Q: The target is SH3 and cysteine-rich domain-containing protein 3-like.

Target sequence: GPQCSSPPPLFRQGKIGEKIGYFPPNFIIRVRAGERVHKVTRSFVGNREIGQITLKKDQIVVQKGEEVNGYVKVYTGRKVGLFPVGFLQEI

Starting minibinder: QEEEEEEQEYSRLELDGNTLIVYVKYKGSEYIDVYEFDIKEMKDIKRYEVEDEEGRTSLTWRFRYNGELFLLHQYAPTDIFEELEKKLQ

Predicted structure:
Amino acid sequence: GPQCSSPPPLFRQGKIGEKIGYFPPNFIIRVRAGERVHKVTRSFVGNREIGQITLKKDQIVVQKGEEVNGYVKVYTGRKVGLFPVGFLQEI
Amino acid sequence: QEEEEEEQEYSRLELDGNTLIVYVKYKGSEYIDVYEFDIKEMKDIKRYEVEDEEGRTSLTWRFRYNGELFLLHQYAPTDIFEELEKKLQ
Repeated sequence: GPQCSSPPPLFRQGKIGEKIGYFPPNFIIRVRAGERVHKVTRSFVGNREIGQITLKKDQIVVQKGEEVNGYVKVYTGRKVGLFPVGFLQEI
Repeated sequence: QEEEEEEQEYSRLELDGNTLIVYVKYKGSEYIDVYEFDIKEMKDIKRYEVEDEEGRTSLTWRFRYNGELFLLHQYAPTDIFEELEKKLQ
């Protein structure tokens, strides 16, 4: 749209002329102010009915927001969900 | 105001000389976001390896660019990621 902002250098919006066939799991995350990057230190199988996310040890995630009752919202670039704060190590 | 989820619908990488170009389509957006990185200006580069359920290695690159922190996740090796690793050495 006409709301062209240029706060980060080299960020642009545009239309790609070619279709992307298969979408690989590659993704990029800009870590915003106040967000923290963690490595998962212990695998955990989440209960999806209450918004928990399943992650494996060594996955890299971004914490979005503050801990509530031992859980924190994390984002993997594809999924978001609650995860035990005790199984994360800030990097 | 309701919290937005930034689910990436698809992404594509290109390496044009020393410029890493990342195209990202977020779910619900009519636009493609384009990030362009001059590889020589990527700082504090760290690499993390993650093994998937089938024993395949994936990589997460953590780097700073113009003061901002980025994570670039590579699910499976591609020619672009192999070339990128060579250029970052």

A: All structures and binding effects discussed here are computed predictions, not measurements.

Q: What comes of changing the binder's valine 34 to serine?

A: The candidate is about as likely to bind as the starting design, by the model. Val34, on strand 3, only grazes the target's Leu10 and Phe11. In a shifted pose, serine hydrogen-bonds to target Gln13 and pairs backbones with Phe11, to no evident advantage. The starting design remains the parent sequence, on which replacements are made.

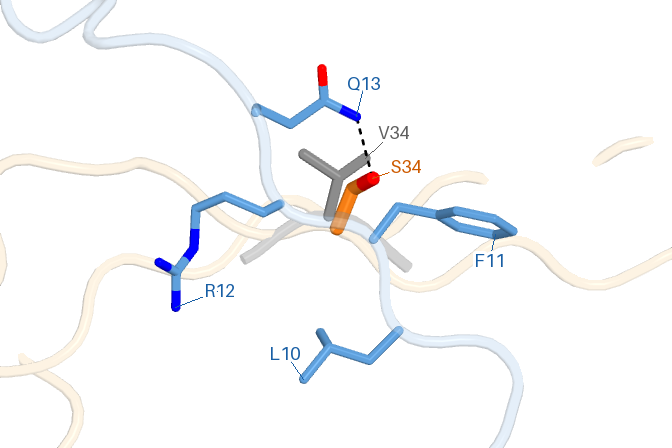
Valine 34 to serine, with the old side chain in gray, the new one in orange, and target residues Leu10 to Gln13 in blue. Here and below, any dashes link polar atoms that lie close in one sampled model; the discussion ignores those that don't recur across predictions.

Q: And glutamate 5 to aspartate with leucine 69 to isoleucine?

A: By the score, this is level with the parent sequence, which stays. Glu5, in the first helix, rests against target Val80, whereas aspartate finds no lasting partner. On strand 6, Ile69 preserves leucine's packing and backbone hydrogen bond with target Val31.

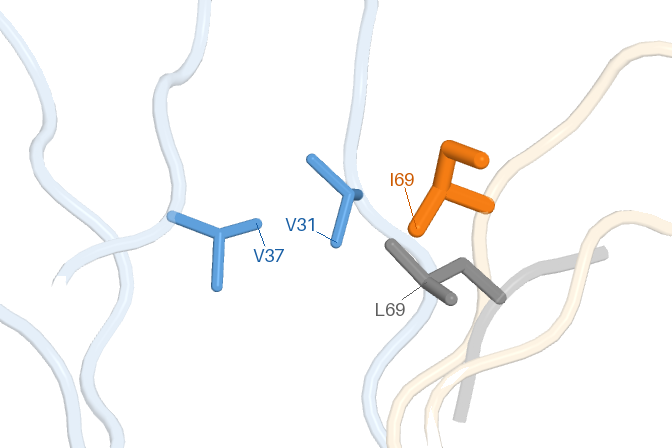
Leucine 69 to isoleucine, beside target Val31 and Val37.

Q: How does phenylalanine 37 to leucine fare?

A: The model finds binding about equally likely, so it is not kept. Phe37, on strand 3, lies against target Ile28, which the smaller leucine hardly reaches. New contacts elsewhere, including a salt bridge from binder Glu36 to target Arg12, may compensate.

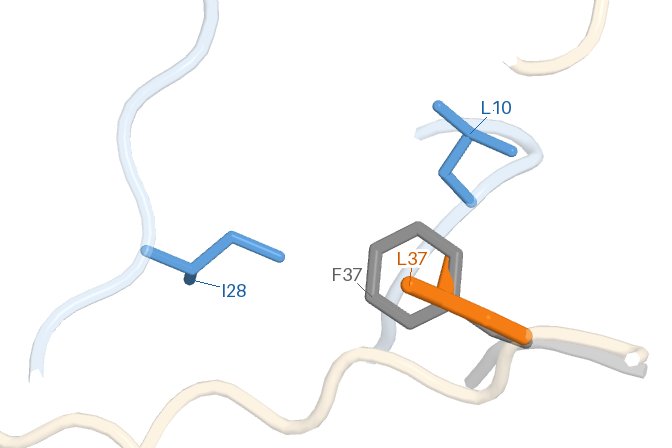
Phenylalanine 37 to leucine, near target Leu10 and Ile28.

Q: What about glutamate 49 to tryptophan?

A: It makes no real difference by the score and is set aside. Glu49, on strand 4, merely brushes target Asp58, and tryptophan makes no stable contact, so its large ring probably has nothing to bury itself against.

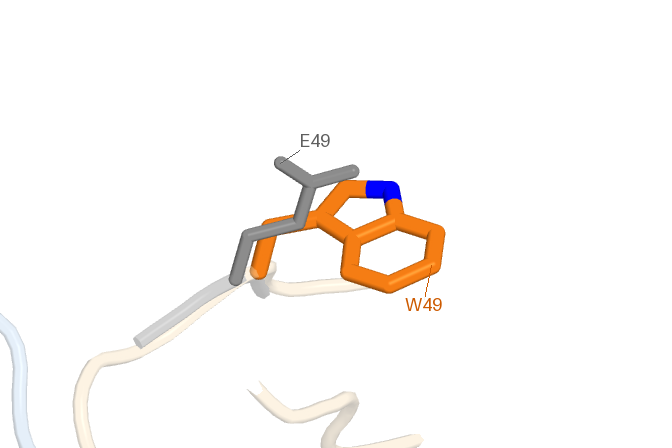
Glutamate 49 to tryptophan, with no target residue near enough to draw.

Q: Suppose leucine 72 goes to phenylalanine and phenylalanine 81 to histidine?

A: Binding is neither more nor less likely, by the model, and the parent sequence stands. On strand 6, Phe72 retains leucine's contact with target Ile28 and also reaches Asn26. In helix 2, His81 hydrogen-bonds to that same asparagine, which Phe81 only skims. Added contacts need not make a better design.

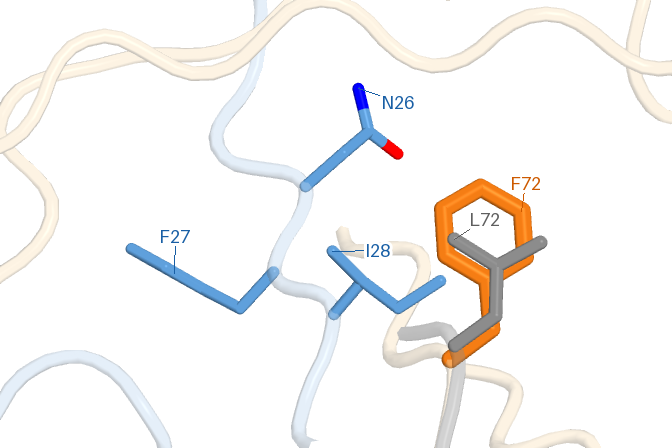
Leucine 72 to phenylalanine, alongside target Asn26, Phe27 and Ile28.

Q: What of glutamate 5 to glutamine, glutamate 6 to arginine and tyrosine 35 to phenylalanine?

A: The candidate roughly ties by the score and is not adopted. Binder position 5 trades target Val80 for Tyr75. Position 6 bonds to that tyrosine through its backbone, which may be why the charge reversal is tolerated. On strand 3, Phe35 meets target Ile28 as tyrosine does, without needing the hydroxyl.

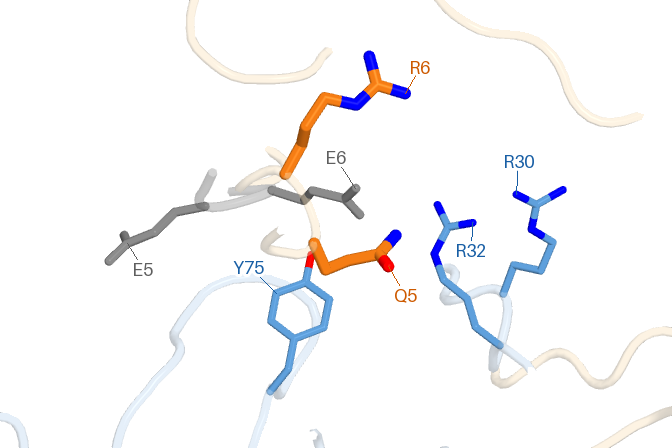
Glutamate 5 to glutamine and glutamate 6 to arginine near target Arg30, Arg32 and Tyr75, with the old binder overlaid on the new pose.

Q: And glutamate 68 to tyrosine?

A: This candidate is less likely to bind, by the model, and is dropped. Glu68, on strand 6, lies against target Arg30 and forms a salt bridge with it. Tyrosine keeps the packing but is uncharged, which suggests that the charge pairing matters.

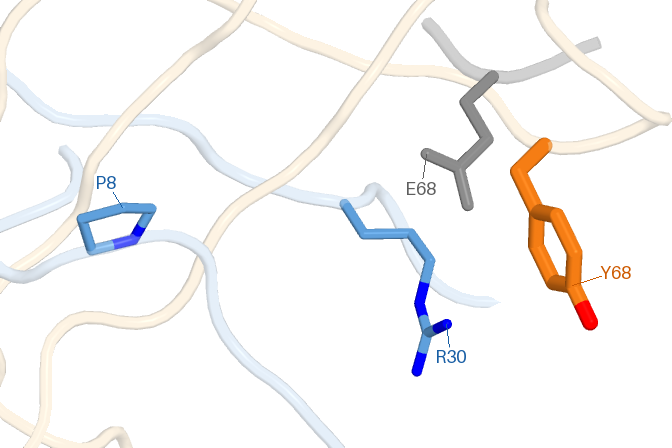
Glutamate 68 to tyrosine, with target Pro8 and Arg30.

Q: How about leucine 69 to isoleucine with histidine 73 to arginine?

A: By the score it is on a par with the parent sequence, which is retained. Both strand 6 positions keep their packing and backbone bonds, 69 with target Val31 and 73 with Phe27. Arginine adds hydrogen bonds to the target backbone at Ile60 and Thr76, perhaps offset as binder Glu6 loses its bond to target Tyr75.

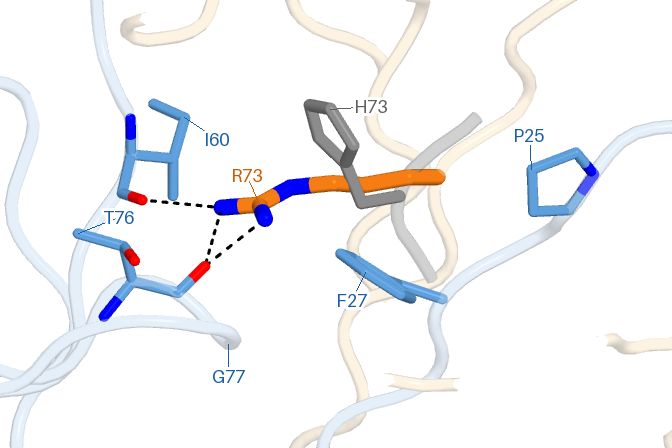
Histidine 73 to arginine, among target Phe27, Ile60 and Thr76.

Q: What does leucine 72 to glutamate do?

A: It is inferior by the score and is discarded. Leucine sits against target Ile28, while glutamate makes only glancing contact there and with Asn26 and Phe27. Since phenylalanine is tolerated, the position seems to prefer a nonpolar side chain to a charge beside that isoleucine.

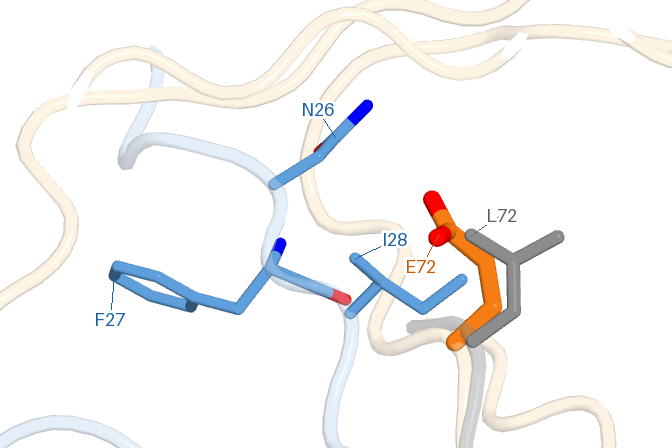
Leucine 72 to glutamate by target Asn26, Phe27 and Ile28, with the old binder superimposed on the new pose.

Q: And tyrosine 10 to tryptophan with histidine 73 to isoleucine?

A: The model makes this candidate more likely to bind, and it becomes the parent sequence. Ile73 keeps histidine's backbone bond and packing with target Phe27 and adds Ile29, a natural partner for a branched hydrocarbon. On strand 1, Trp10 gives up tyrosine's contact with target Ile20 and only grazes Phe23. The pose also shifts, bringing binder Asp52 and Glu53 to target Gln59. The added nonpolar packing is a plausible cause, but neither replacement can be credited alone.

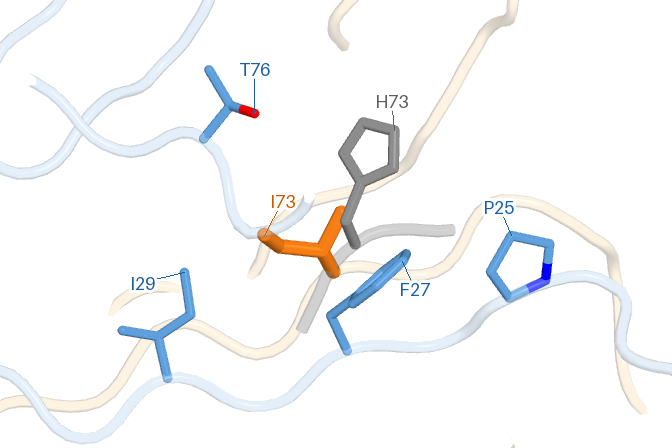
Histidine 73 to isoleucine, next to target Phe27 and Ile29.

Q: What follows from isoleucine 32 to methionine, valine 34 to tyrosine and phenylalanine 70 to leucine?

A: The result is inferior by the score, so none is kept. Binder loop position 32 and nearby 34 go from faint contacts to none that persist. On strand 6, Leu70 still meets target Ile28 and Arg30, though it may cover them less well than the ring. Binder Leu71 also loses target Ile60. The blame cannot be assigned to any single replacement.

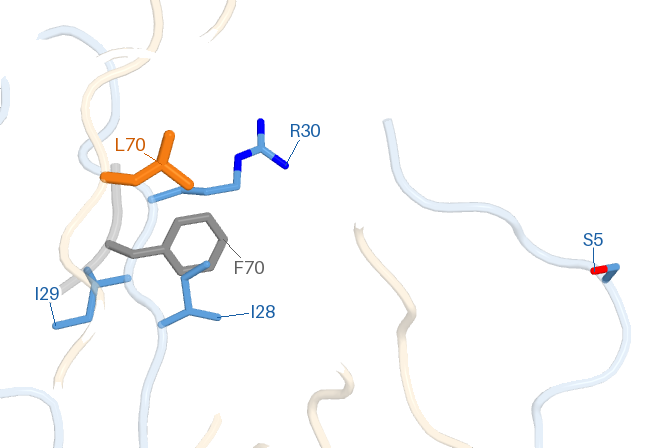
Phenylalanine 70 to leucine, facing target Ile28, Ile29 and Arg30.

Q: And valine 34 to asparagine, aspartate 52 to glutamate and leucine 69 to tyrosine?

A: Binding becomes less likely, by the model, and the parent sequence stays. Asp52, on strand 4, touches target Gln59 and forms a salt bridge with Arg78, while the longer glutamate only brushes Lys56. The pose shifts, and binder Glu53 loses target Thr54 and Gln59. Asn34 has no stable partner, and Tyr69 keeps leucine's contacts with target Val31. The losses around position 52 may be responsible, though that replacement is not isolated.

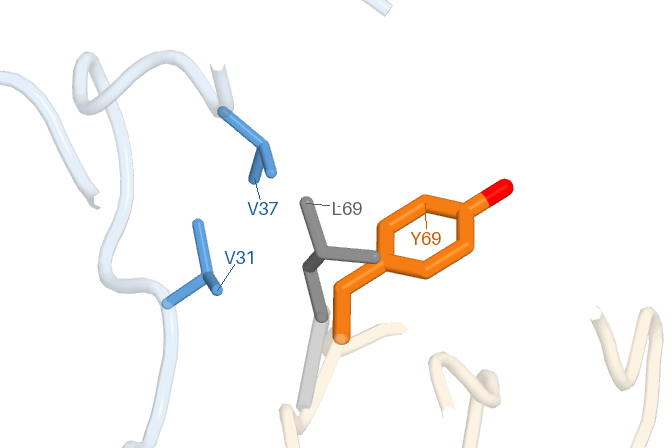
Leucine 69 to tyrosine, beside target Val31 and Val37.

Q: What about glutamate 5 to aspartate, leucine 13 to phenylalanine and valine 50 to alanine?

A: This candidate is superior by the score, and all three replacements enter the parent sequence. On strand 4, Ala50 touches target Asp58 as well as valine's partner Gln59, perhaps because a smaller side chain lets the strand settle closer. On strand 1, Phe13 meets target Asn26 as leucine does, and position 5 has no lasting contact either way. The pose shifts, returning binder Leu72 to target Ile28. The gain belongs to the set.

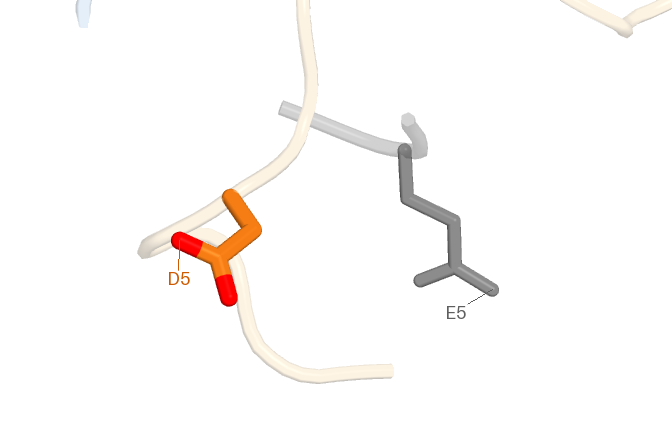
Glutamate 5 to aspartate, with the old binder laid over the new pose and no target residue close enough to show.

Q: How does leucine 71 to glycine turn out?

A: It is far less likely to bind, by the model, and is rejected. Leu71, on strand 6, nestles among target Ile29, Val37 and Ile60. Glycine keeps the backbone bond to Ile29 but has no side chain for that hydrophobic patch, and the pose moves. Its flexibility may also weaken the strand.

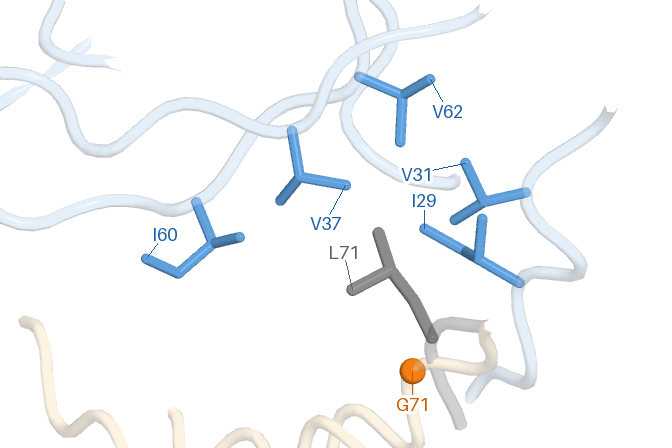
Leucine 71 to glycine, amid target Ile29, Val37 and Ile60.

Q: And tyrosine 48 to valine?

A: By the score, it is far inferior, and tyrosine stays. From strand 4, Tyr48 spans target Lys39, Ile60 and Ile91, whereas valine reaches only Ile60. The pose shifts and binder Glu53 loses its salt bridge to target Lys79, suggesting that the ring anchors this side of the interface.

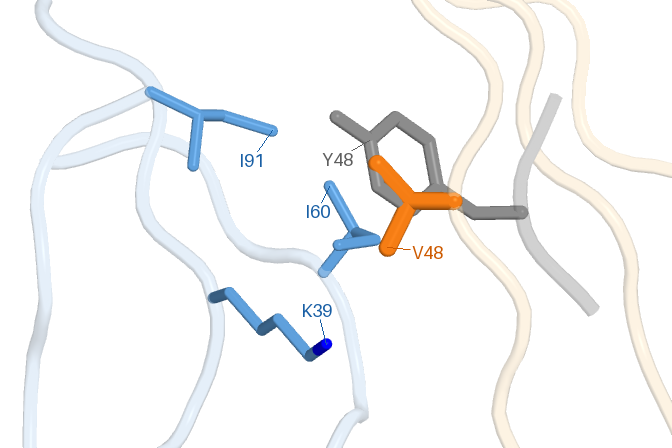
Tyrosine 48 to valine, with target Lys39, Ile60 and Ile91.

Q: What happens with leucine 71 to tryptophan?

A: The model rates binding far less likely, so leucine stays. No reliable arrangement of the complex emerges, leaving no new contacts to interpret. Tryptophan may be too bulky for leucine's place among target Ile29, Val37 and Ile60. Together with glycine, this points to a size requirement.

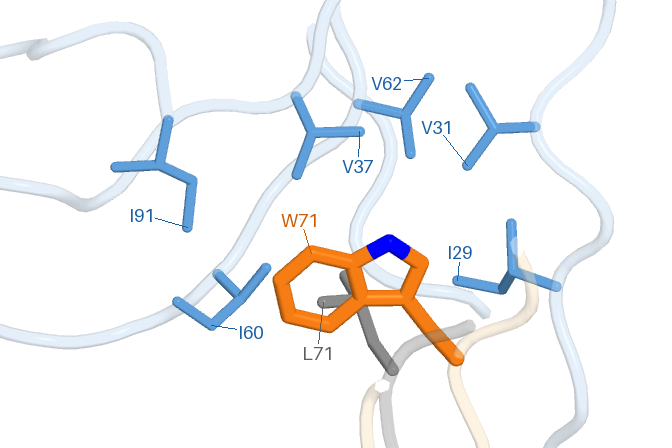
Leucine 71 to tryptophan, with target Ile29, Val37 and Ile60.

Q: And tryptophan 10 to tyrosine with arginine 12 to isoleucine?

A: The candidate is about even by the score, leaving the parent sequence unchanged. Binder Trp10 now touches target Gln13, while tyrosine has no steady partner. Position 12 exchanges target Ile16 for Phe23 as the pose shifts. This part of strand 1 appears tolerant.

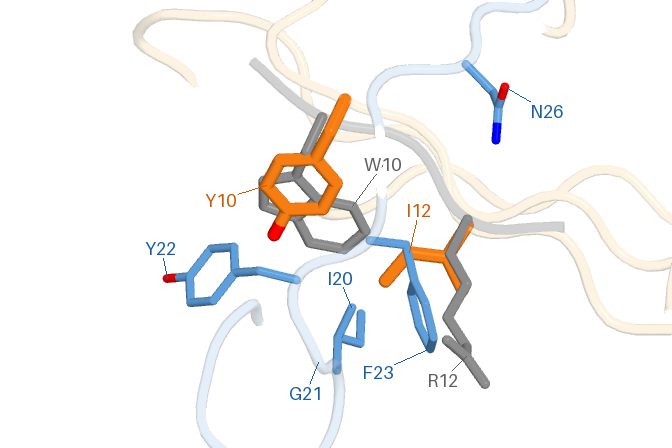
Tryptophan 10 to tyrosine and arginine 12 to isoleucine near target Ile20 and Phe23, with the old binder overlaid on the new pose.

Q: What of glutamate 51 to aspartate, glutamate 54 to lysine and phenylalanine 70 to arginine?

A: Together they are far inferior by the score and are not carried forward. The shorter Asp51, on strand 4, loses the salt bridge to target Lys56. Loop residue Glu54 pairs with target Arg78 and Lys79, whereas lysine puts a like charge beside Lys79. Arg70 loses the ring's contact with target Ile28 and remains against the positive Arg30. The pose shifts, and any of these changes could contribute.

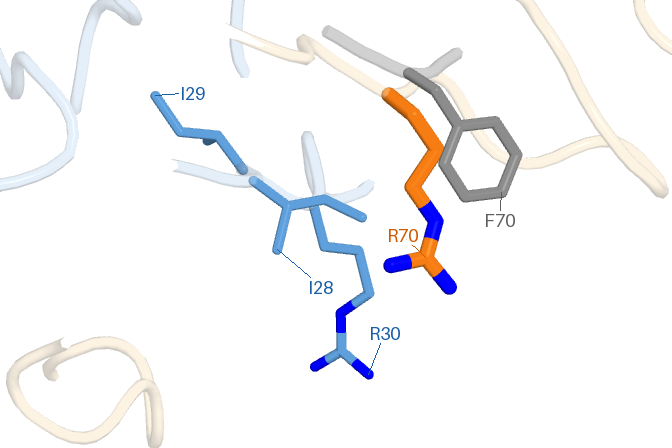
Phenylalanine 70 to arginine, facing target Ile28, Ile29 and Arg30.

Q: And leucine 69 to isoleucine by itself?

A: It is more likely to bind, by the model, and joins the parent sequence. Isoleucine keeps the backbone bond and packing with target Val31 but loses Val37, so local contacts do not explain the gain. Elsewhere, binder Glu6 gains a salt bridge to target Lys64, and binder Phe13 reaches target Phe27. Isoleucine's preference for strands may help, but earlier candidates containing it show no gain, so the benefit seems to depend on the surrounding sequence.

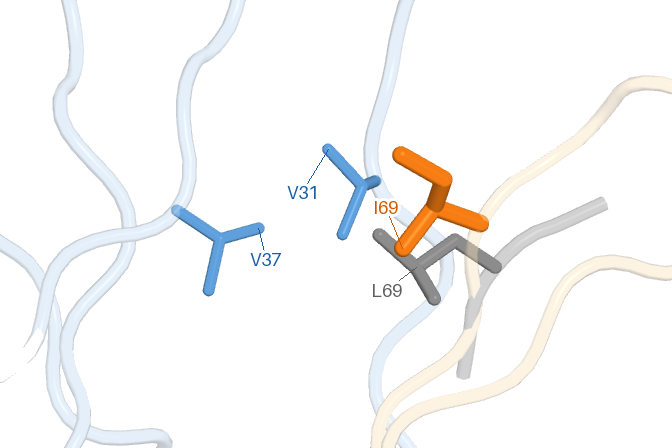
Leucine 69 to isoleucine, near target Val31 and Val37.

Q: Which design is best overall?

A: It is this one: QEEEDEEQEWSRFELDGNTLIVYVKYKGSEYIDVYEFDIKEMKDIKRYEAEDEEGRTSLTWRFRYNGEIFLLIQYAPTDIFEELEKKLQ

By the score it is far superior to the start, and its interface is predicted with confidence. It carries glutamate 5 to aspartate, tyrosine 10 to tryptophan, leucine 13 to phenylalanine, valine 50 to alanine, leucine 69 to isoleucine and histidine 73 to isoleucine.

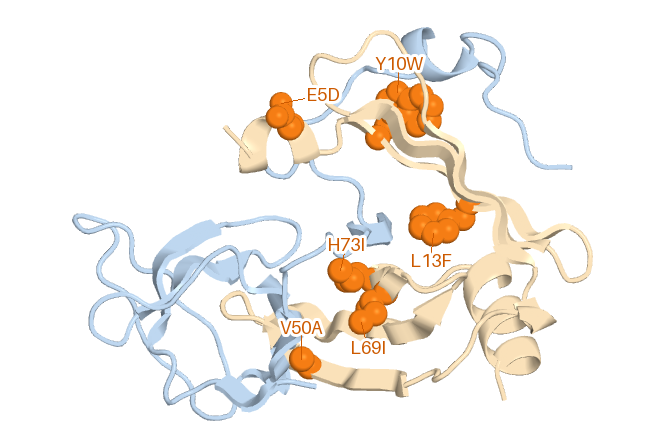
The final complex, with the target pale blue, the binder pale orange, and side chains that differ from the start as orange spheres.

Q: So what does this target want from a binder?

A: The predictions favor a strand whose positions 69, 71 and 73 pair backbones with target Val31, Ile29 and Phe27 and carry medium-sized hydrophobic side chains. The clearest anchors are the binder's Leu71, against target Ile29, Val37 and Ile60, and its Tyr48, whose ring spans target Lys39, Ile60 and Ile91. Nonpolar residues at binder positions 70 and 72 appear to suit target Ile28, and an acid at 68 suits target Arg30.

Less certainly, because the evidence comes from combined replacements, they favor isoleucine at 73, a small residue at 50, and glutamates at 51 and 54 facing target Lys56 and Lys79. They argue against emptying or overfilling position 71, shrinking 48, putting an acid at 72, or bringing positive charges to 54 and 70.